Scientist: The target is a LuxR family two-component transcriptional response regulator from Candidatus Bipolaricaulota.

Target sequence: MASVRTVIVDDHALVREGIARILSEAGFEVAGQAGSGLEGWRLVRETAPDVAILDAVLPELSGIELCRRLRRREVAVVVLSMFDDLEWRAEAARAGAAAYVLKGDPPATLVDAVRRAARGEVLLPPPPPAPSSLTAREREVVQLVAEGRKTSEIAALLSRSVATVRAHKASAMHKLGAHTTAELVRAALERGIVRIPGGEGVDGRP

Starting binder: SFRLNREEQEKILRLLERLLEIMEEYGIEEPELKRKIEESIERLRRSLRNGEEASPEEMWNAGVYLPKVKMAVAAQ

The two are predicted to dock like this:
Amino acid sequence: MASVRTVIVDDHALVREGIARILSEAGFEVAGQAGSGLEGWRLVRETAPDVAILDAVLPELSGIELCRRLRRREVAVVVLSMFDDLEWRAEAARAGAAAYVLKGDPPATLVDAVRRAARGEVLLPPPPPAPSSLTAREREVVQLVAEGRKTSEIAALLSRSVATVRAHKASAMHKLGAHTTAELVRAALERGIVRIPGGEGVDGRP
Amino acid sequence: SFRLNREEQEKILRLLERLLEIMEEYGIEEPELKRKIEESIERLRRSLRNGEEASPEEMWNAGVYLPKVKMAVAAQ
């Protein structure tokens, strides 16, 4: 009887190795590991796993966007995230994830989620319809990103954690269809959501 | 075996000890995180003293603590 085949996508090598050992001990096959969203996309195509475990926030292509791209394949997605937020869970559900597990949960929670996802279960409730616009917090973060502030500077300016700022930026990127910071800023300028001091719009990248 | 050998345990232990040093250096006030890191250190030290392999949970735990400390530092 063939074991459930899994792939792991997370940009921290220690995290990937820890997940791999937990899954292997539970009897799953780890068919591959990737450190970015684009590497994860190629890995899923090459290995055709039963379950993909994705960090919500990844370089190159976010985990939520990767989840969305995997929607039309026979791969169940478990999102493994630092963020315990209803909006993140809703975005994962809209993207077609079978489950949303916190990195701070007991490892048995991940094992259970992977096993159930492999059987075709969906552990996330049906999400509400996507909002058509950015929230006030998302707008604040996007405005400061457009001004060239780094995530740590934005967190300090807004008296928020870095985790919260990253979450708002990622959510805004999903809502605006942006895969890079430059795309986010361009999209926000085009929609009139933000302005750059000095009056003129931001010219696009070459 | 999926358990952590001596070399892997020593690597994780050094990482966790470094995380506590960083938390002190930057004045990071996360007492529950600090407690969890200290507990993981104690388990690894005990396992190493006894010549035992450790649960892969210790690697999982370190993988949770590392990015939390990094984000807290970035928030300074």

All structures and binding effects here are predictions, so they may be mistaken.

What does the first trial, M59E in the binder's third helix, do?

Colleague: It ranks about level with the starting design, which stays the reference, our best so far. Methionine lies against target L14, E17, G18 and R21. Glutamate forms a salt bridge with R21, but leaves L14 and approaches the like-charged E17. Elsewhere, some contacts appear and others vanish, including binder R3's backbone hydrogen bond to R21. The gains and losses may cancel.

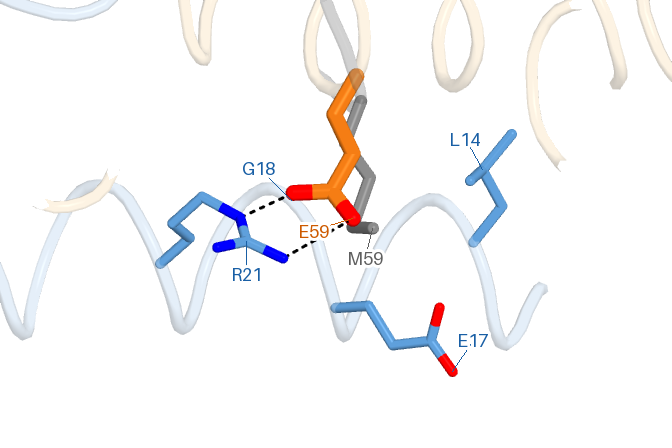
M59E near target L14, E17, G18 and R21, with the old side chain gray, the new one orange and target residues blue. Only one of the repeated predictions is pictured each time, with dashes for its possible hydrogen bonds; the text goes by what most predictions agree on, which may be fewer bonds.

Scientist: And F2I, in the binder's opening loop?

Colleague: Predicted binding is essentially unchanged, so F2 stays. Phenylalanine touches target E25, and isoleucine reaches S24 as well. Exchanging one nonpolar side chain for another seems to offer this polar patch little.

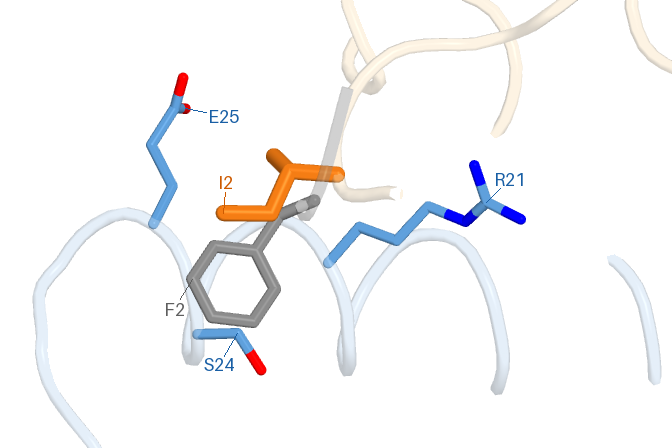
F2I beside target R21, S24 and E25.

Scientist: What about W60L, in the third helix?

Colleague: It is predicted to strengthen binding greatly and becomes the reference. Tryptophan contacts target I19, I22, L80, K103, P107 and L110, whereas leucine meets just V15 and I22. Leucine may fit this largely hydrophobic surface more comfortably than the bulky double ring, though the contacts alone don't explain the gain.

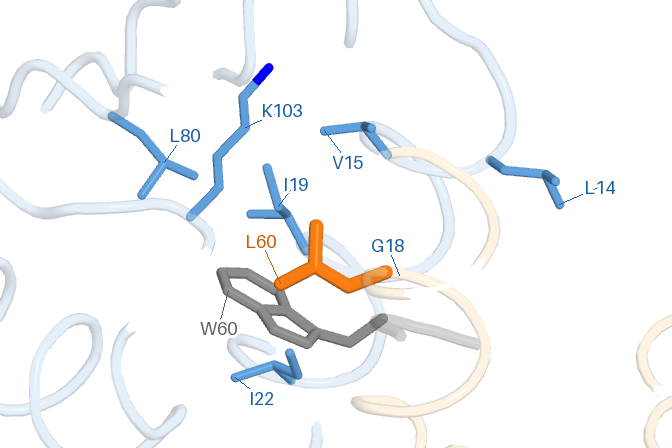
W60L among target V15, I19, I22, L80 and K103.

Scientist: How does E57F, in the same helix, fare?

Colleague: It ranks lower and is dropped. Glutamate rests against target P107, and phenylalanine adds D105. A nonpolar ring may be a poor substitute for a water-loving carboxylate beside that aspartate.

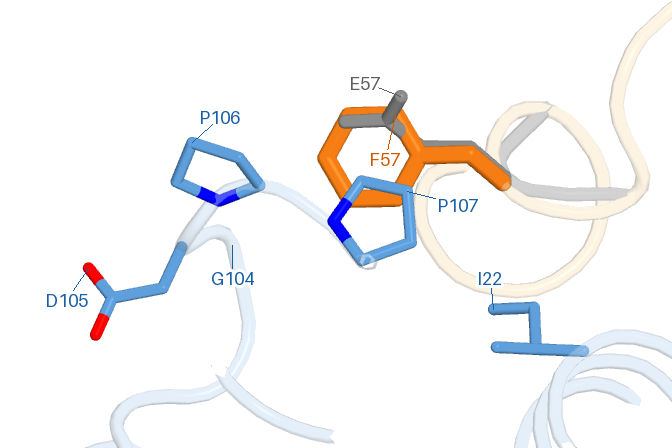
E57F near target D105, P106 and P107.

Scientist: What happens with V64A, further along that helix?

Colleague: The design ranks far lower, so V64 stays. Valine contacts target K103, while the alanine variant cannot be placed reliably on the target. Valine's branched side chain probably supplies packing that a lone methyl group cannot.

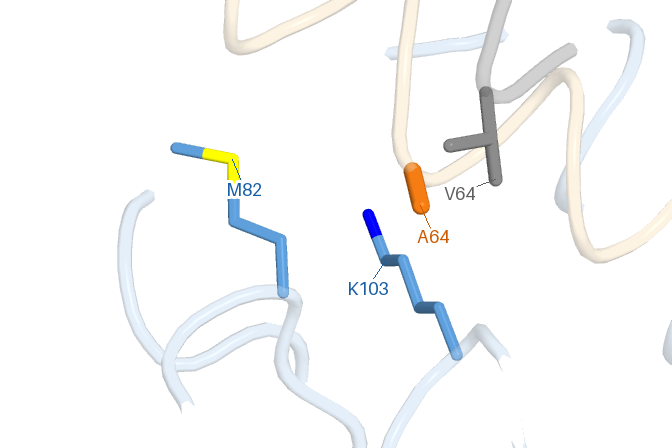
V64A beside target M82 and K103.

Scientist: Back at binder position 57, what does E57Y do?

Colleague: It is predicted to weaken binding, and E57 is retained. Tyrosine keeps the contact with target P107, adds P106, and hydrogen-bonds to the backbone of G104 and D105. Both aromatic replacements add contacts yet rank lower, suggesting that glutamate's charge or smaller size matters more.

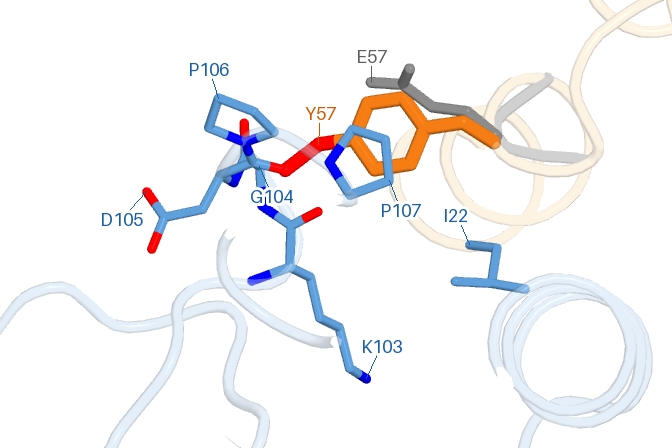
E57Y alongside target G104, D105, P106 and P107.

Scientist: And F2N, in the opening loop?

Colleague: That ranks higher and joins W60L in the reference. In the preceding reference, phenylalanine touches target S24 and E25. Asparagine also reaches R21, and binder P56 regains a contact with E25 that disappears with W60L. A small polar amide plausibly suits these polar neighbors better than phenylalanine or isoleucine.

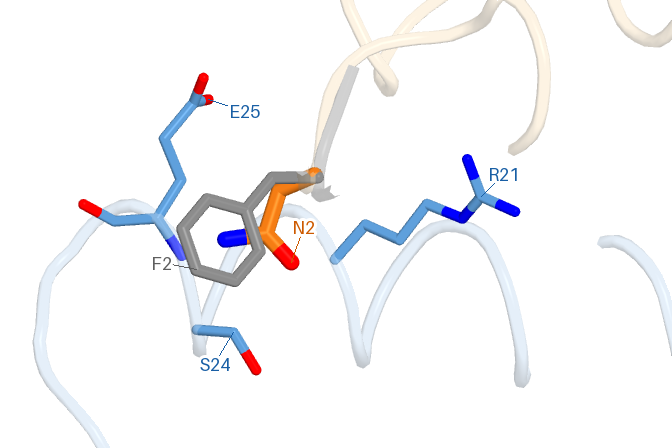
F2N near target R21, S24 and E25, with the old binder overlaid on the new pose.

Scientist: What comes of K68F, in the third helix?

Colleague: Predicted binding weakens, so lysine stays. Either side chain contacts target M82. Binder L60 gains target I19, but binder V64 loses the contact with M82 that it has in the reference. The ring may disturb neighboring packing.

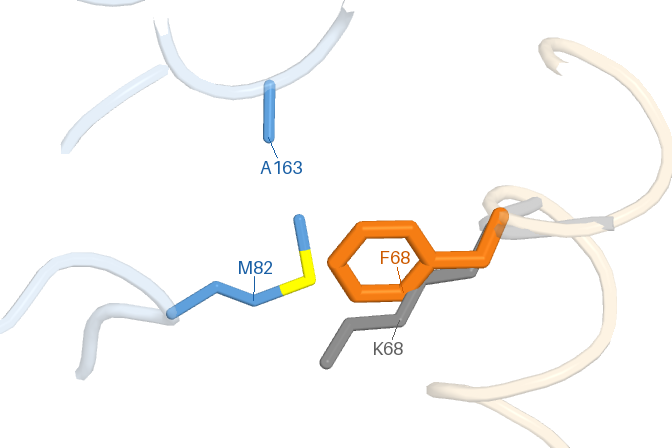
K68F near target M82 and A163, with the old binder overlaid on the new pose.

Scientist: How about P56G, earlier in that helix?

Colleague: It ranks lower and is set aside. Proline sits against target R21, I22 and E25, while glycine only grazes G18, R21 and I22. Removing the ring likely costs both packing surface and backbone rigidity.

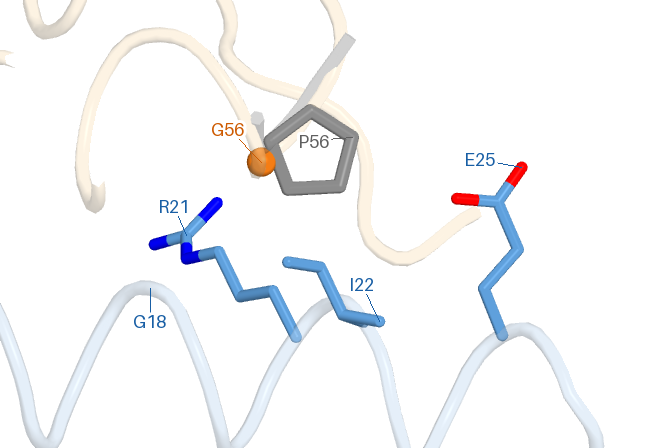
P56G facing target G18, R21, I22 and E25.

Scientist: What does the replacement M59L do?

Colleague: The ranking hardly moves, and the reference keeps methionine. Leucine preserves the contacts with target E17, G18 and R21 but not L14, and binder L4 parts from R21. As with glutamate, reaching L14 from here appears dispensable.

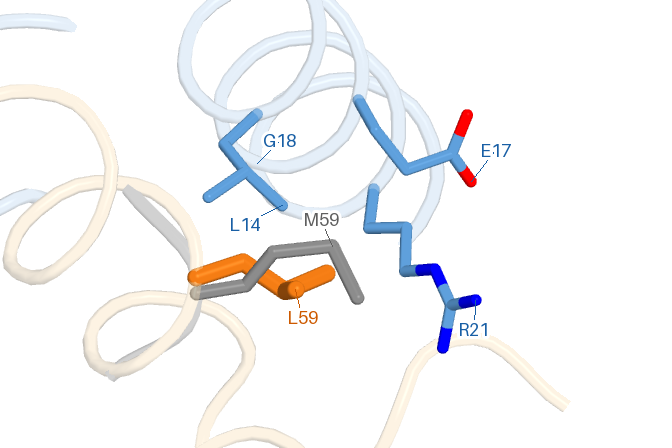
M59L near target L14, E17, G18 and R21, with the old binder overlaid on the new pose.

Scientist: And L15N, in the binder's first helix?

Colleague: It ranks much lower, so leucine remains. Binder L15 only brushes target L14 and G204, yet with asparagine the modelled complex becomes uncertain. Direct contacts hardly explain that. Leucine may support the binder's own fold, which polar asparagine, a poor helix former, could unsettle.

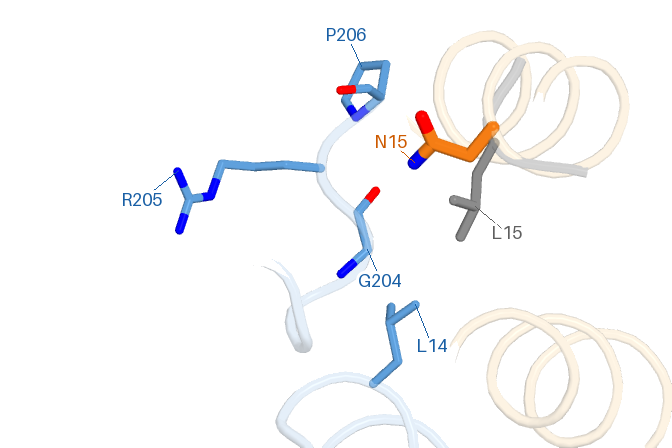
L15N near target L14 and G204, with the variant overlaid on the earlier pose.

Scientist: Where does L60F land?

Colleague: About even with the reference, which keeps L60. Phenylalanine retains target V15 and I22 and adds G18, I19, L80, K103 and P107, but the binder shifts and its V64 loses target M82. The site seems to accommodate a single ring more readily than tryptophan's double ring, without any net reward for the broader contact.

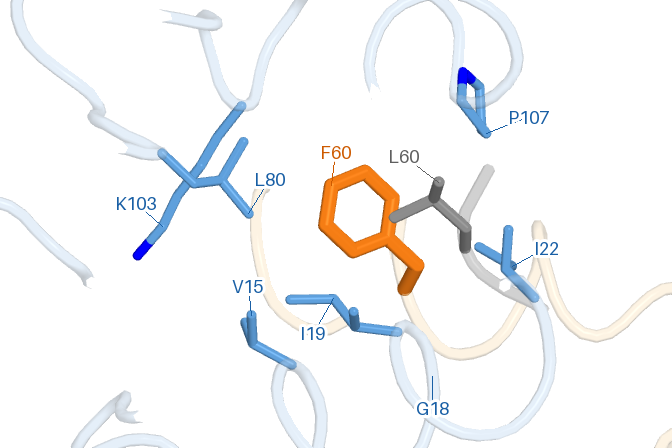
L60F among target V15, G18, I19, I22, L80, K103 and P107.

Scientist: What is the result for M59Y?

Colleague: It is predicted to weaken binding sharply and is discarded. Tyrosine touches the same target residues as methionine, but binder L4, P56 and V64 lose target R21, E25 and M82, respectively. Since glutamate and leucine are tolerated, the large rigid ring may be pushing other parts of the interface apart.

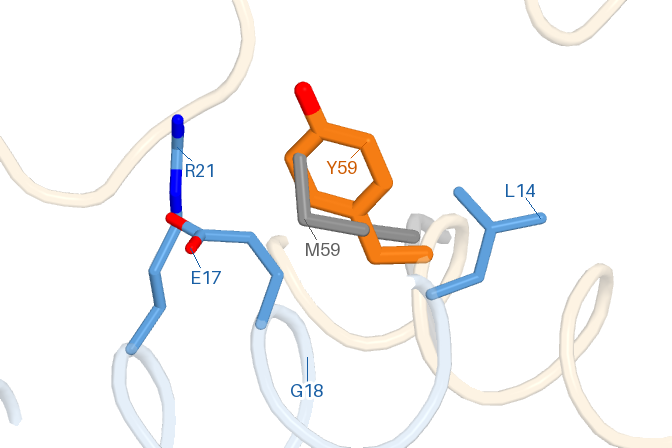
M59Y against target L14, E17, G18 and R21.

Scientist: And L60E?

Colleague: That ranks far lower, leaving the reference unchanged. Leucine nestles against target V15 and I22, whereas glutamate yields no dependable binding arrangement. Burying a charge among these hydrophobic side chains would probably strip away its water with little compensation.

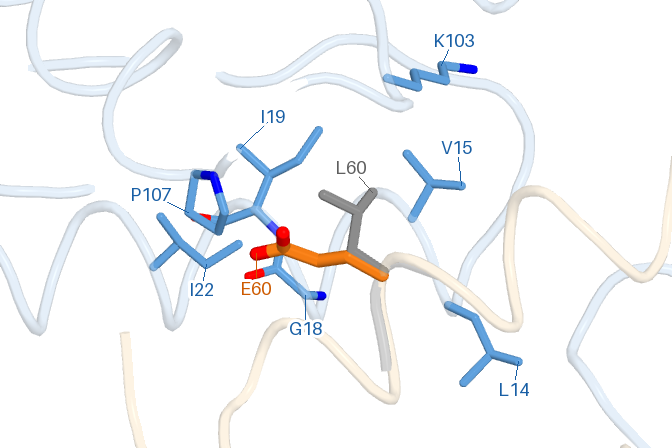
L60E near target V15, I19 and I22, with the variant overlaid on the earlier pose.

Scientist: What about E8R, in the first helix?

Colleague: Binding is predicted to weaken greatly, so E8 stays. Glutamate forms a salt bridge with target R21, and with arginine the binder's placement is doubtful. Reversing the charge presumably turns attraction into repulsion.

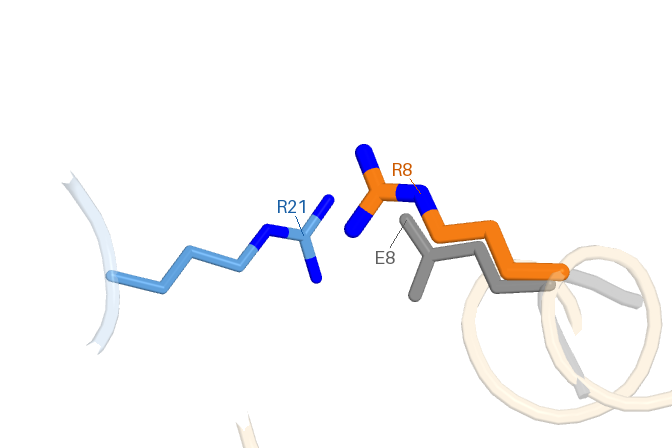
E8R beside target R21, with the variant overlaid on the earlier pose.

Scientist: How does L4Y, in the opening loop, compare?

Colleague: It ranks much lower and is not kept. Leucine leans on target R21, while the tyrosine variant has no trustworthy docking position. The larger ring may not fit where several binder residues converge on that arginine.

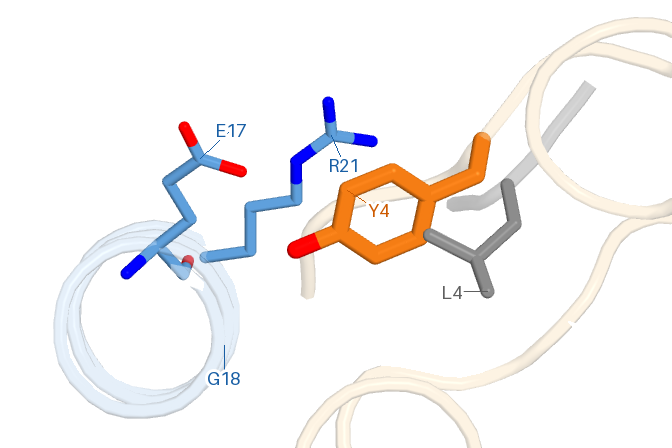
L4Y near target E17, G18 and R21, with the variant overlaid on the earlier pose.

Scientist: What does P67I, in the third helix, do?

Colleague: It is predicted to strengthen binding and enters the reference alongside F2N/W60L. Proline touches target H12, and isoleucine keeps that contact while reaching M82. The added hydrophobic packing may help, as may restoring the backbone hydrogen-bond donor that proline lacks within a helix.

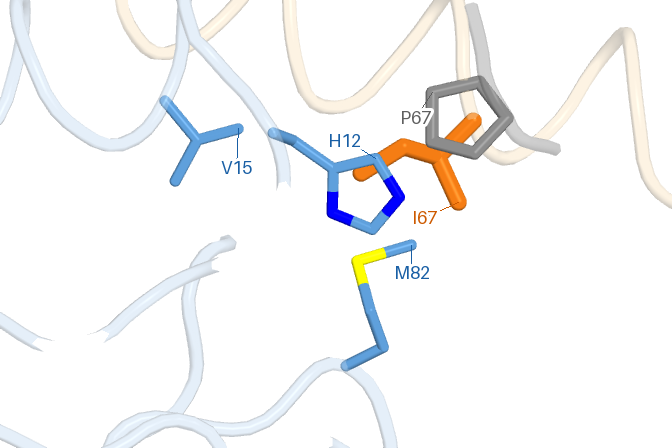
P67I beside target H12, V15 and M82.

Scientist: And P56H, in the same helix?

Colleague: The variant ranks far lower, so this proline stays. Histidine keeps target R21 but loses I22 and E25. Binder N2 also loses R21 and S24, and binder R3's backbone hydrogen bond to R21 disappears. Together with the glycine trial, this suggests that proline's compact ring fits here and helps seat the opening loop.

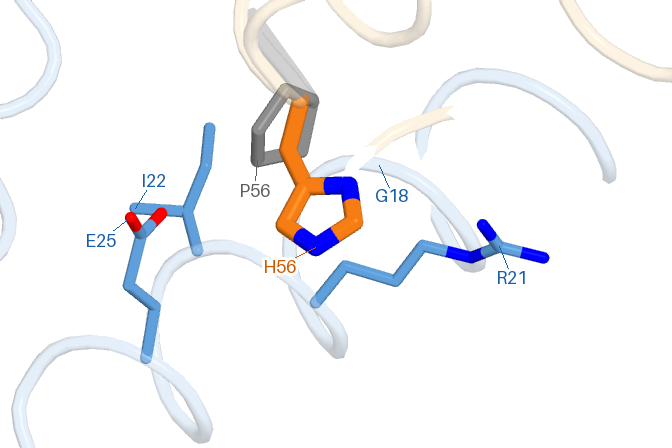
P56H facing target G18, R21, I22 and E25.

Scientist: Which design is best overall?

Colleague: F2N/W60L/P67I, which ranks far higher than the start and has a confidently predicted interface.

Final binder: SNRLNREEQEKILRLLERLLEIMEEYGIEEPELKRKIEESIERLRRSLRNGEEASPEEMLNAGVYLIKVKMAVAAQ

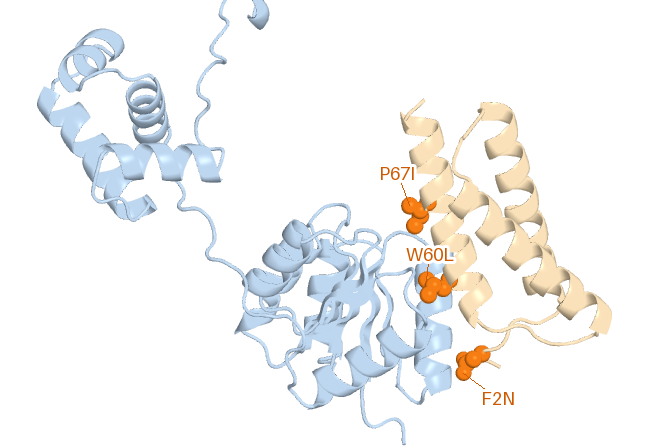
The final complex, with the target pale blue, the binder pale orange and side chains that differ from the start as orange spheres.

Scientist: So what does this target want from a binder?

Colleague: The predictions favor surrounding target R21 with an acidic side chain at binder position 8, leucine at 4, proline at 56 and the backbone of R3, whose side chain pairs with target E25 in the final design. Small, polar asparagine suits binder position 2.

Along the binder's third helix, they favor medium-sized hydrophobic side chains: L60 against target V15 and I22, V64 against M82 and K103, and I67 against H12 and M82. Phenylalanine is tolerated at binder position 60, and methionine, leucine and glutamate rank similarly at 59. Binder L15 appears worth keeping despite its faint contact.

In the binder, they disfavor tryptophan or glutamate at 60, arginine at 8, alanine at 64, glycine or histidine at 56, and the aromatic replacements tried at 4, 57, 59 and 68. Matching each site's size and polarity appears to matter more for predicted binding than adding contacts.